Target, probable Fe(2+)-trafficking protein from Anaeromyxobacter sp.: MARMVMCKKLGKELPGLTFKPFPNELGQRIYDSVSQDAWKLWLEHFKMIMNEYRLSPADPRSQEILYQQAEQFFFSEGAQLPPDYRPPRSKG

Starting nanobody, numbered sequentially along the chain: QLQLVESGGGLVQAGGSMRLSCAASRNIDLYFMGWHRQAPGKQRELVAKIIDGRTNYADSVKGRFTISRDNTKNTVYLQMNSLKVEDTAVYYCAALNMNTIQAYWGQGTQVTVSS

In silico complex, binder last:
């Protein structure tokens, strides 16, 4: 049975992550309050960031920027989405 | 722990072609992949990356280099065509874990382009 969280991003009770994503306080906060569904939305946003910016996968500065973007995505004011939100489909 | 091992480097004449491979020690589905290079006396620079099937290249290699990945073989490739002496460098495979933002590097493979 999946661990349920009150998902901060989607505003309803949903299955939480099965792993802690970051080895820091932000990661614990996400583990406690972000659902698997909201995490999938973040991964799409993350892909967009990596494609649109000159971020190097292995550059430590890129990693700190990415942590900040994740924090803003989940927890900034106005970040909550409607409970049944689905992202637009992307074309491959 | 992800381990990355590059191969395929060596000596090549200007105008020639070479294909680098990067073998990963486990499944790479959850990793963004890229190639970097470091020429003597220079900083390491991003050469190519592949994010969700979309490729991006440094301006200096556009049209000449192609990154690809084969997740079934846990392998990433860099096809390098129309090589120039300026492409001489150690080439590094890099991976970024999508879930942790943890980065991993290979040990590098030397590419030397002679005139």
């Amino acid at each position: 049975m999946a661990r349920m969280v009150m998902c901060k991003k989607l505003g309803k009770e949903l299955p939480g992550l099965t792993f802690k994503p970051f080895p820091n306080e932000l990661g614990q906060r996400i583990y406690d309050s972000v659902s698997q569904d909201a995490w999938k939305l973040w991964l799409e946003h993350f892909k967009m960031i990596m494609n649109e910016y000159r971020l190097s996968p292995a550059d430590p500065r890129s990693q700190e920027i990415l942590y900040q973007q994740a924090e803003q995505f989940f927890f900034s004011e106005g970040a909550q989405l409607p409970p049944d939100y689905r992202p637009p489909r992307s074309k491959g | 722990q992800l381990q990355l091992v590059e191969s395929g480097g060596g000596l090549v004449q200007a105008g020639g072609s070479m294909r680098l491979s990067c073998a990963a020690s486990r499944n790479i589905d959850l990793y963004f992949m890229g190639w970097h290079r470091q020429a003597p006396g220079k900083q390491r620079e991003l050469v190519a990356k592949i994010i969700d099937g979309r490729t991006n290249y440094a301006d200096s290699v556009k049209g000449r280099f192609t990154i690809s990945r084969d997740n079934t073989k846990n392998t990433v490739y860099l096809q390098m065509n129309s090589l120039k002496v300026e492409d001489t460098a150690v080439y590094y495979c890099a991976a970024l874990n999508m879930n942790t933002i943890q980065a991993y590097w290979g040990q590098g493979t030397q590419v030397t382009v002679s005139s």

All structures and changes in binding described here were predicted, not measured.

## Variant 1

The edit p.Gln102Tyr replaced a CDR3 glutamine that grazed target Gln63. As long as it was included, the binder was predicted to fall far short of the template, here the starting nanobody. Tyr102 only brushed target Pro23 and Gln63, while binder His36 lost its hydrogen bond to target Ser56, suggesting disruption with little in return.

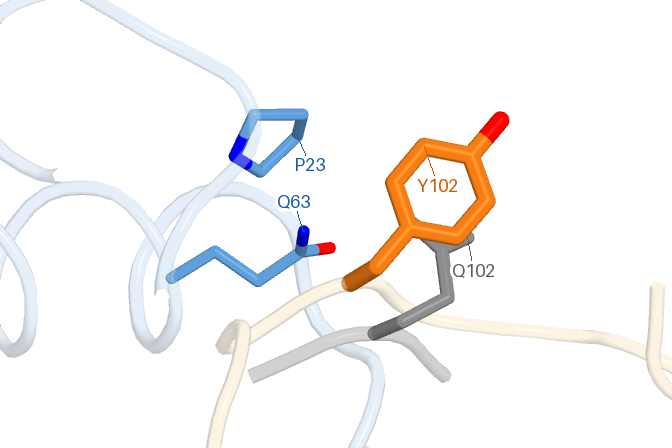
The p.Gln102Tyr site, with the old side chain gray, the new one orange, and target Pro23 and Gln63 blue. Only one of the repeated predictions is pictured each time, with dashes for its possible hydrogen bonds; the text counts only contacts that most of the models share.

## Variant 2

In CDR3, p.Leu96Trp enlarged a residue lying against target Phe46, Met50 and Pro57. In our computational screen, it was predicted to weaken binding greatly. Trp96 reached target Ser56 and Leu66, but binder Phe32 lost target Phe46 and Met50, possibly because the two binder rings competed for space.

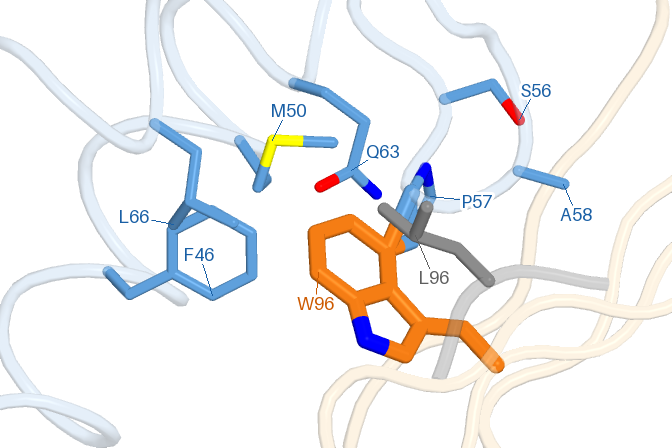
The p.Leu96Trp site with target Phe46, Met50, Pro57 and Leu66.

## Variant 3

The pair p.Lys49Leu/p.Ile101Met altered a CDR2 lysine hydrogen-bonded to the backbone of target Met50, Tyr53 and Leu55, and a CDR3 isoleucine contacting target Phe22, Phe46, Gln63, Leu66 and Tyr67. It left the nanobody a weaker predicted binder. Leu49, unable to form those bonds, met target Pro57, while Met101 touched target Phe22, Trp42 and Phe46. Either edit could have been responsible.

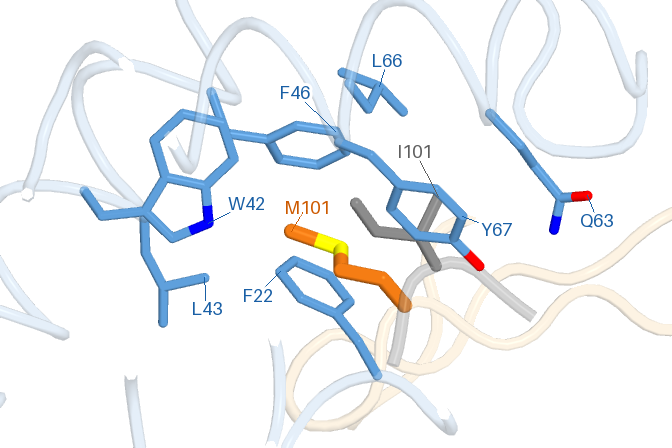
The p.Ile101Met site with target Phe22, Trp42, Phe46 and Tyr67.

## Variant 4

In p.Phe32Val/p.Leu96Trp, the CDR1 phenylalanine had touched target Phe46, Lys47 and Met50, and the leucine target Phe46, Met50 and Pro57. With both edits in place, the modelled binder appeared to outbind the template slightly, and replaced it. Val32 retained target Phe46 and Met50, while Trp96 spread across target Met50, Leu55 to Pro57, Ser62 and Leu66. Given variant 2, the smaller valine probably made room for tryptophan.

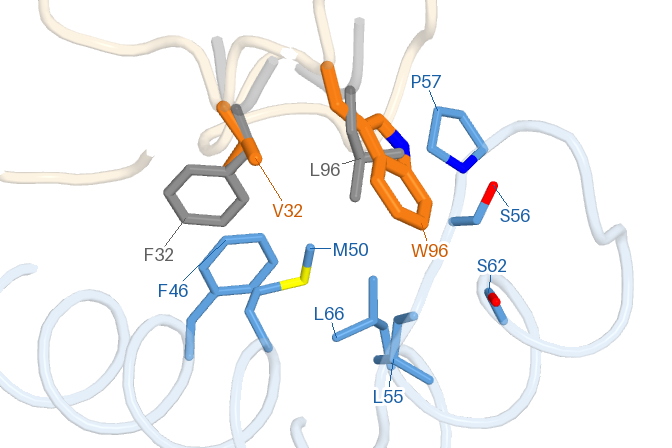
The p.Phe32Val/p.Leu96Trp sites with target Phe46, Met50, Pro57 and Leu66.

## Variant 5

In CDR2, p.Ile51Leu reshaped a side chain resting on target Phe46 and Lys47. With it included, the binder was expected to track the template closely, and the template was retained. Leu51 touched target Lys47 and Met50, apparently an even hydrophobic trade.

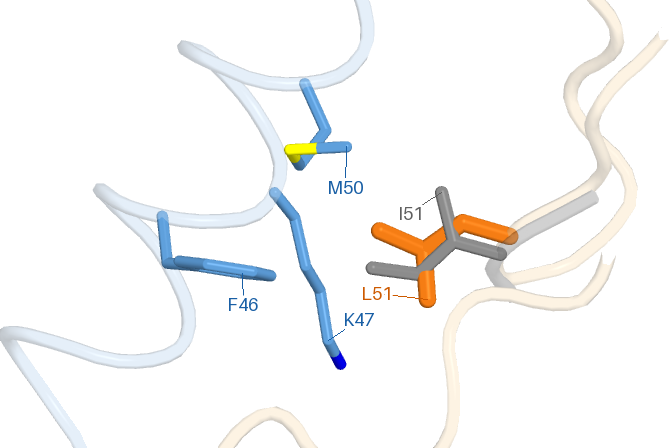
The p.Ile51Leu site with target Phe46, Lys47 and Met50.

## Variant 6

The reversion p.Trp96Leu removed the ring spanning target Met50, Leu55 to Pro57, Ser62 and Leu66. Our screen predicted essentially unchanged binding, so Trp96 stayed. Leu96 kept only target Pro57, which binder Val32, His36 and Leu46 also engaged. This suggested that valine accounted for much of the slight gain in variant 4.

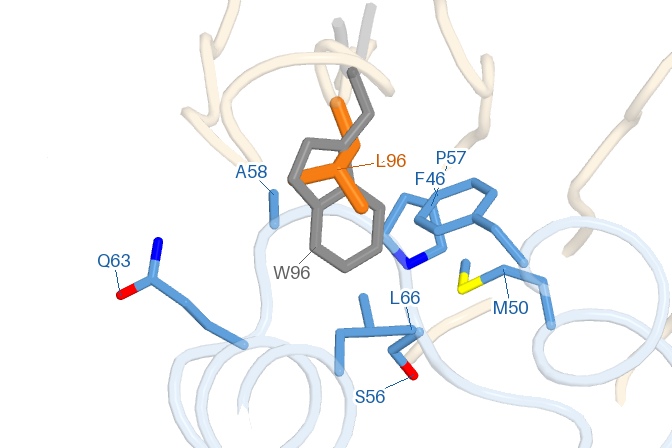
The p.Trp96Leu site with target Met50, Ser56, Pro57 and Leu66.

## Variant 7

In CDR3, p.Met98Tyr/p.Thr100Trp replaced a methionine against target Phe46 and Lys47 and a threonine skimming target Phe22 and Pro23. The pair left a far weaker binder in the prediction. Tyr98 moved to target Pro21, Trp39 and Leu43, and Trp100 occupied the surface that binder Trp96 had covered. The added bulk probably forced a different pose.

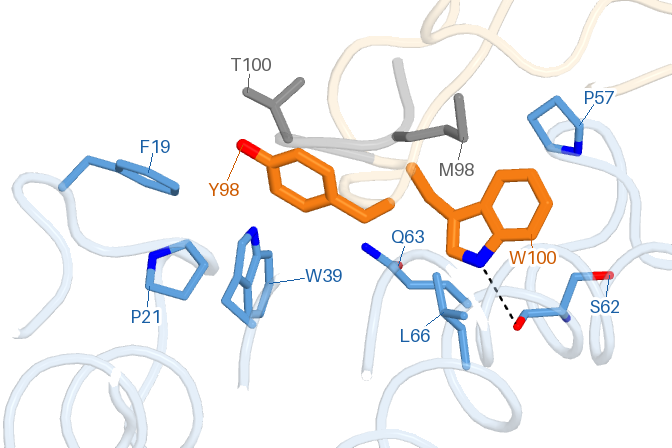
The p.Met98Tyr/p.Thr100Trp sites with target Pro21, Trp39, Pro57 and Leu66, the old binder overlaid on the new pose.

## Variant 8

The edit p.Asn99Leu replaced a CDR3 asparagine that touched target Phe19 and hydrogen-bonded to target Trp39. With it in place, the modelled binder appeared to underperform the template. Leu99 contacted both residues and target Leu43, but nonpolar packing seemingly could not repay the lost hydrogen bond.

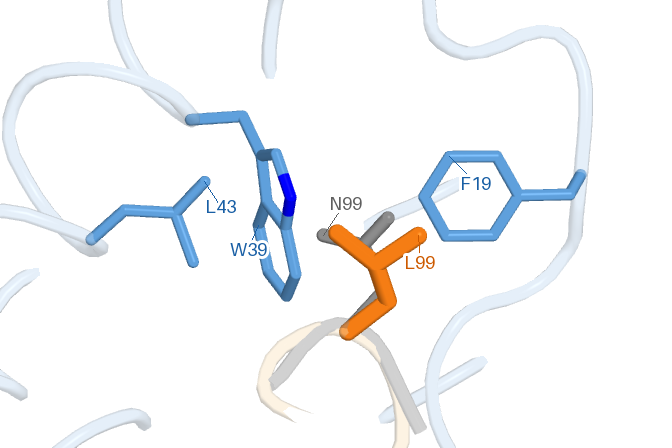
The p.Asn99Leu site with target Phe19, Trp39 and Leu43.

## Variant 9

Late in CDR3, p.Ala103Trp enlarged an alanine resting on target Pro57. As long as it was present, predicted binding trailed that of the template. Trp103 bonded to the backbone of target Pro57 and reached target Pro60 and Gln63, but binder Val32 and His36 lost contacts, as though the ring had levered them away.

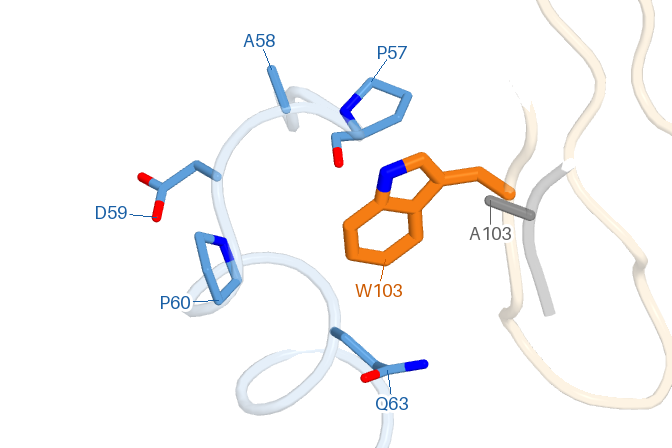
The p.Ala103Trp site with target Pro57, Pro60 and Gln63.

## Variant 10

In CDR2, p.Asn56Thr changed a residue in marginal contact with target Met50 and Asn51. In our screen, it was predicted to leave binding about the same and was not adopted. Thr56 merely grazed target Asn51, consistent with a peripheral position.

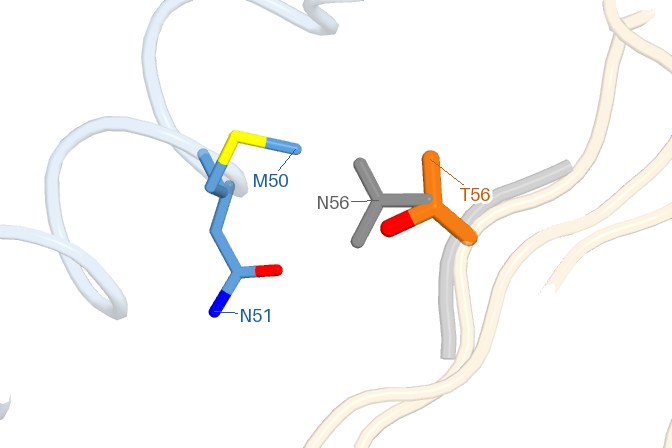
The p.Asn56Thr site with target Met50 and Asn51.

## Variant 11

The edit p.Met98Trp replaced the methionine lying on helical target residues Phe46 and Lys47. It left the nanobody a much weaker predicted binder. No reliable pose emerged, so contacts could not explain the result.

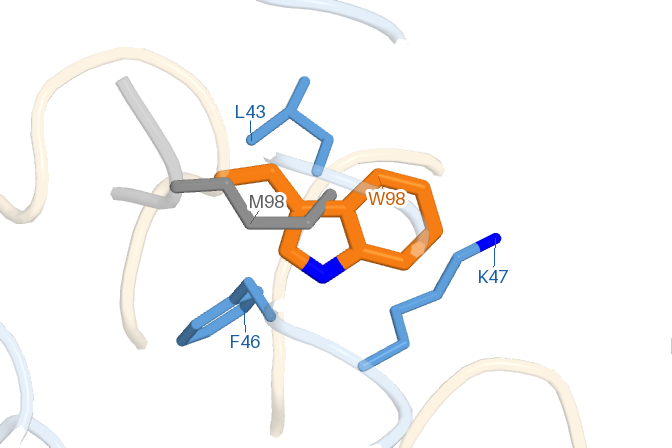
The p.Met98Trp site with target Leu43, Phe46 and Lys47.

## Variant 12

The pair p.Asn56Thr/p.Thr100Leu changed two lightly engaged residues, the first near target Met50 and Asn51, the second near target Phe22 and Pro23. With both in place, the modelled binder appeared to underperform the template severely. Thr56 met target Arg54 and Leu100 target Phe19, while binder Val32 lost target Phe46 and Met50. Because p.Asn56Thr alone was neutral, leucine or the combination was the likely cause.

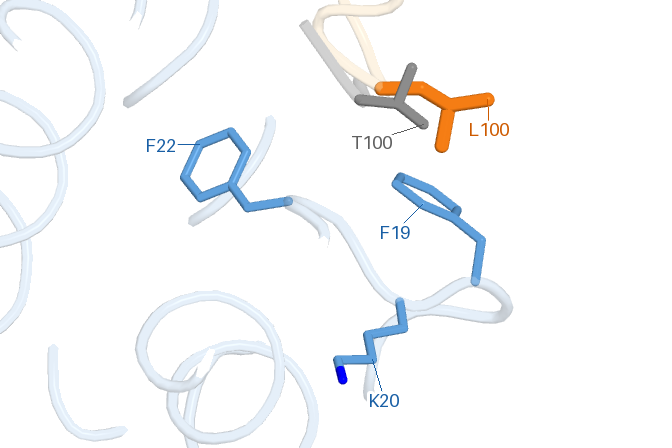
The p.Thr100Leu site with target Phe19, Lys20 and Phe22.

## Variant 13

In CDR2, p.Asp52Glu lengthened an aspartate that formed a salt bridge with target Lys47 near the like-charged target Glu44. As long as it was included, the binder was expected to lag behind the template. Glu52 kept the bridge, but binder Ile51 lost target Phe46 and Lys47, so the extra methylene may have disturbed neighboring packing.

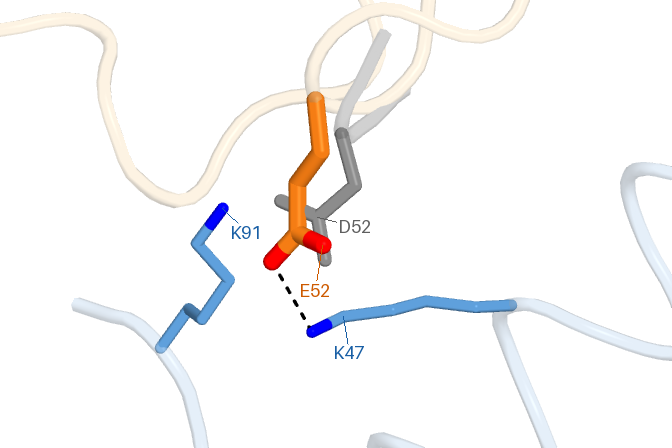
The p.Asp52Glu site with target Lys47 and Lys91.

## Variant 14

In CDR2, p.Ile51Leu/p.Arg54Gly changed the isoleucine on target Phe46 and Lys47 and an arginine on target Asn51. Our screen predicted little change in binding, and the template stood. Leu51 added target Met50, while Gly54 made no persistent contact, suggesting that the arginine was dispensable.

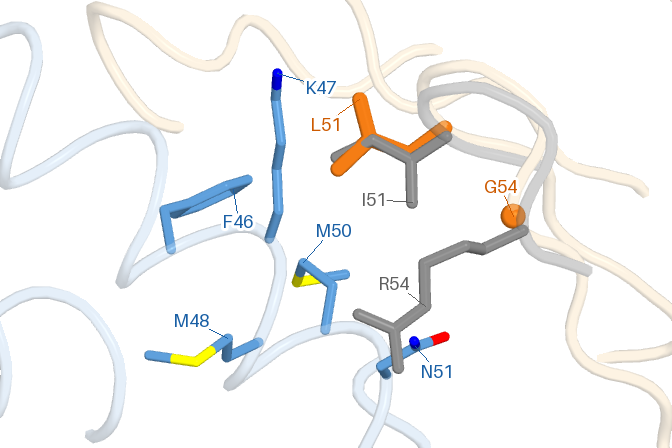
The p.Ile51Leu/p.Arg54Gly sites with target Phe46, Lys47, Met50 and Asn51.

## Variant 15

The edit p.Ala103Met lengthened the alanine beside target Pro57. It left the binder weaker by prediction. Met103 gained no new partner, and binder His36 lost its hydrogen bond to target Ser56, as in variant 9. Even a flexible side chain seemed too large here.

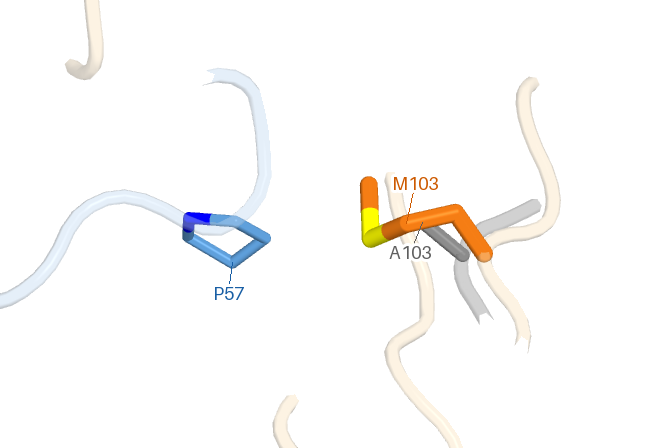
The p.Ala103Met site with target Pro57.

## Variant 16

The edit p.Thr100Tyr replaced the CDR3 threonine that skimmed target Phe22 and Pro23. With it in place, the modelled binder appeared to outbind the template, and was carried forward. Tyr100 lay against target Phe19 and Pro21 without altering other contacts. Its flat ring probably suited these aromatic and proline surfaces, whereas the variants bearing leucine or tryptophan here had rearranged the interface.

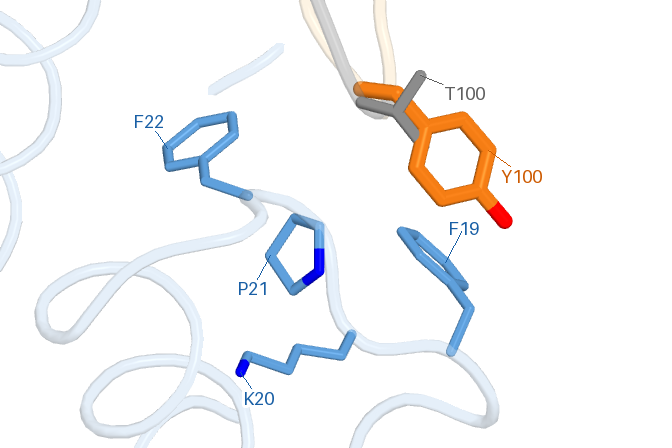
The p.Thr100Tyr site with target Phe19, Pro21 and Phe22.

## Variant 17

Now alongside binder Tyr100, p.Trp96Leu again removed the ring covering target Met50, Leu55 to Pro57, Ser62 and Leu66. With it included, the binder was predicted to outbind the template slightly, and the edit was kept. Leu96 contacted target Phe46, Pro57 and Gln63, while binder Val32 gained target Pro57 and binder Ala103 target Ala58. Leucine may have let its neighbors settle closer, although its neutrality in variant 6 suggested a small, context-dependent benefit.

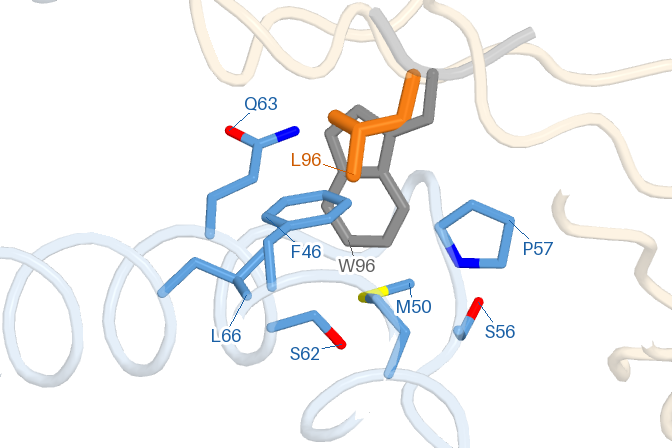
The p.Trp96Leu site with target Phe46, Met50, Pro57 and Gln63.

## Final design and target preferences

The best design carried p.Phe32Val/p.Thr100Tyr and was predicted to bind far better than the starting nanobody.

Final sequence: QLQLVESGGGLVQAGGSMRLSCAASRNIDLYVMGWHRQAPGKQRELVAKIIDGRTNYADSVKGRFTISRDNTKNTVYLQMNSLKVEDTAVYYCAALNMNYIQAYWGQGTQVTVSS

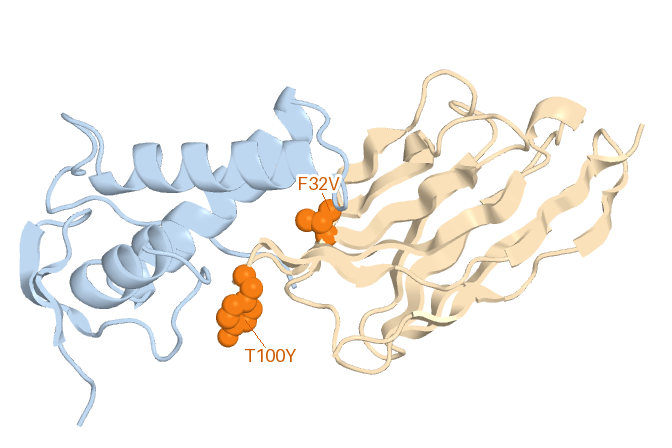
The final complex, with the target pale blue, the binder pale orange and the side chains changed from the start as orange spheres.

The predictions favored compact hydrophobic residues against target Phe46, Met50 and Pro57: valine at binder position 32, isoleucine or leucine at 51, and leucine at 96, where tryptophan was tolerated only beside Val32. They also favored tyrosine at 100, facing target Phe19 and Pro21.

Among polar contacts, they supported keeping binder Asn99 for target Trp39 and the short binder Asp52 for target Lys47. Binder Lys49, bonded to the target backbone, and binder Ile101, against target Phe22, Leu66 and Tyr67, also seemed worth keeping, though they were only changed together. Binder positions 54 and 56 appeared tolerant.

The predictions disfavored aromatic replacements for binder Met98 or Gln102 and enlargement of binder Ala103. Added bulk generally scored poorly when it gained new contacts by displacing established ones.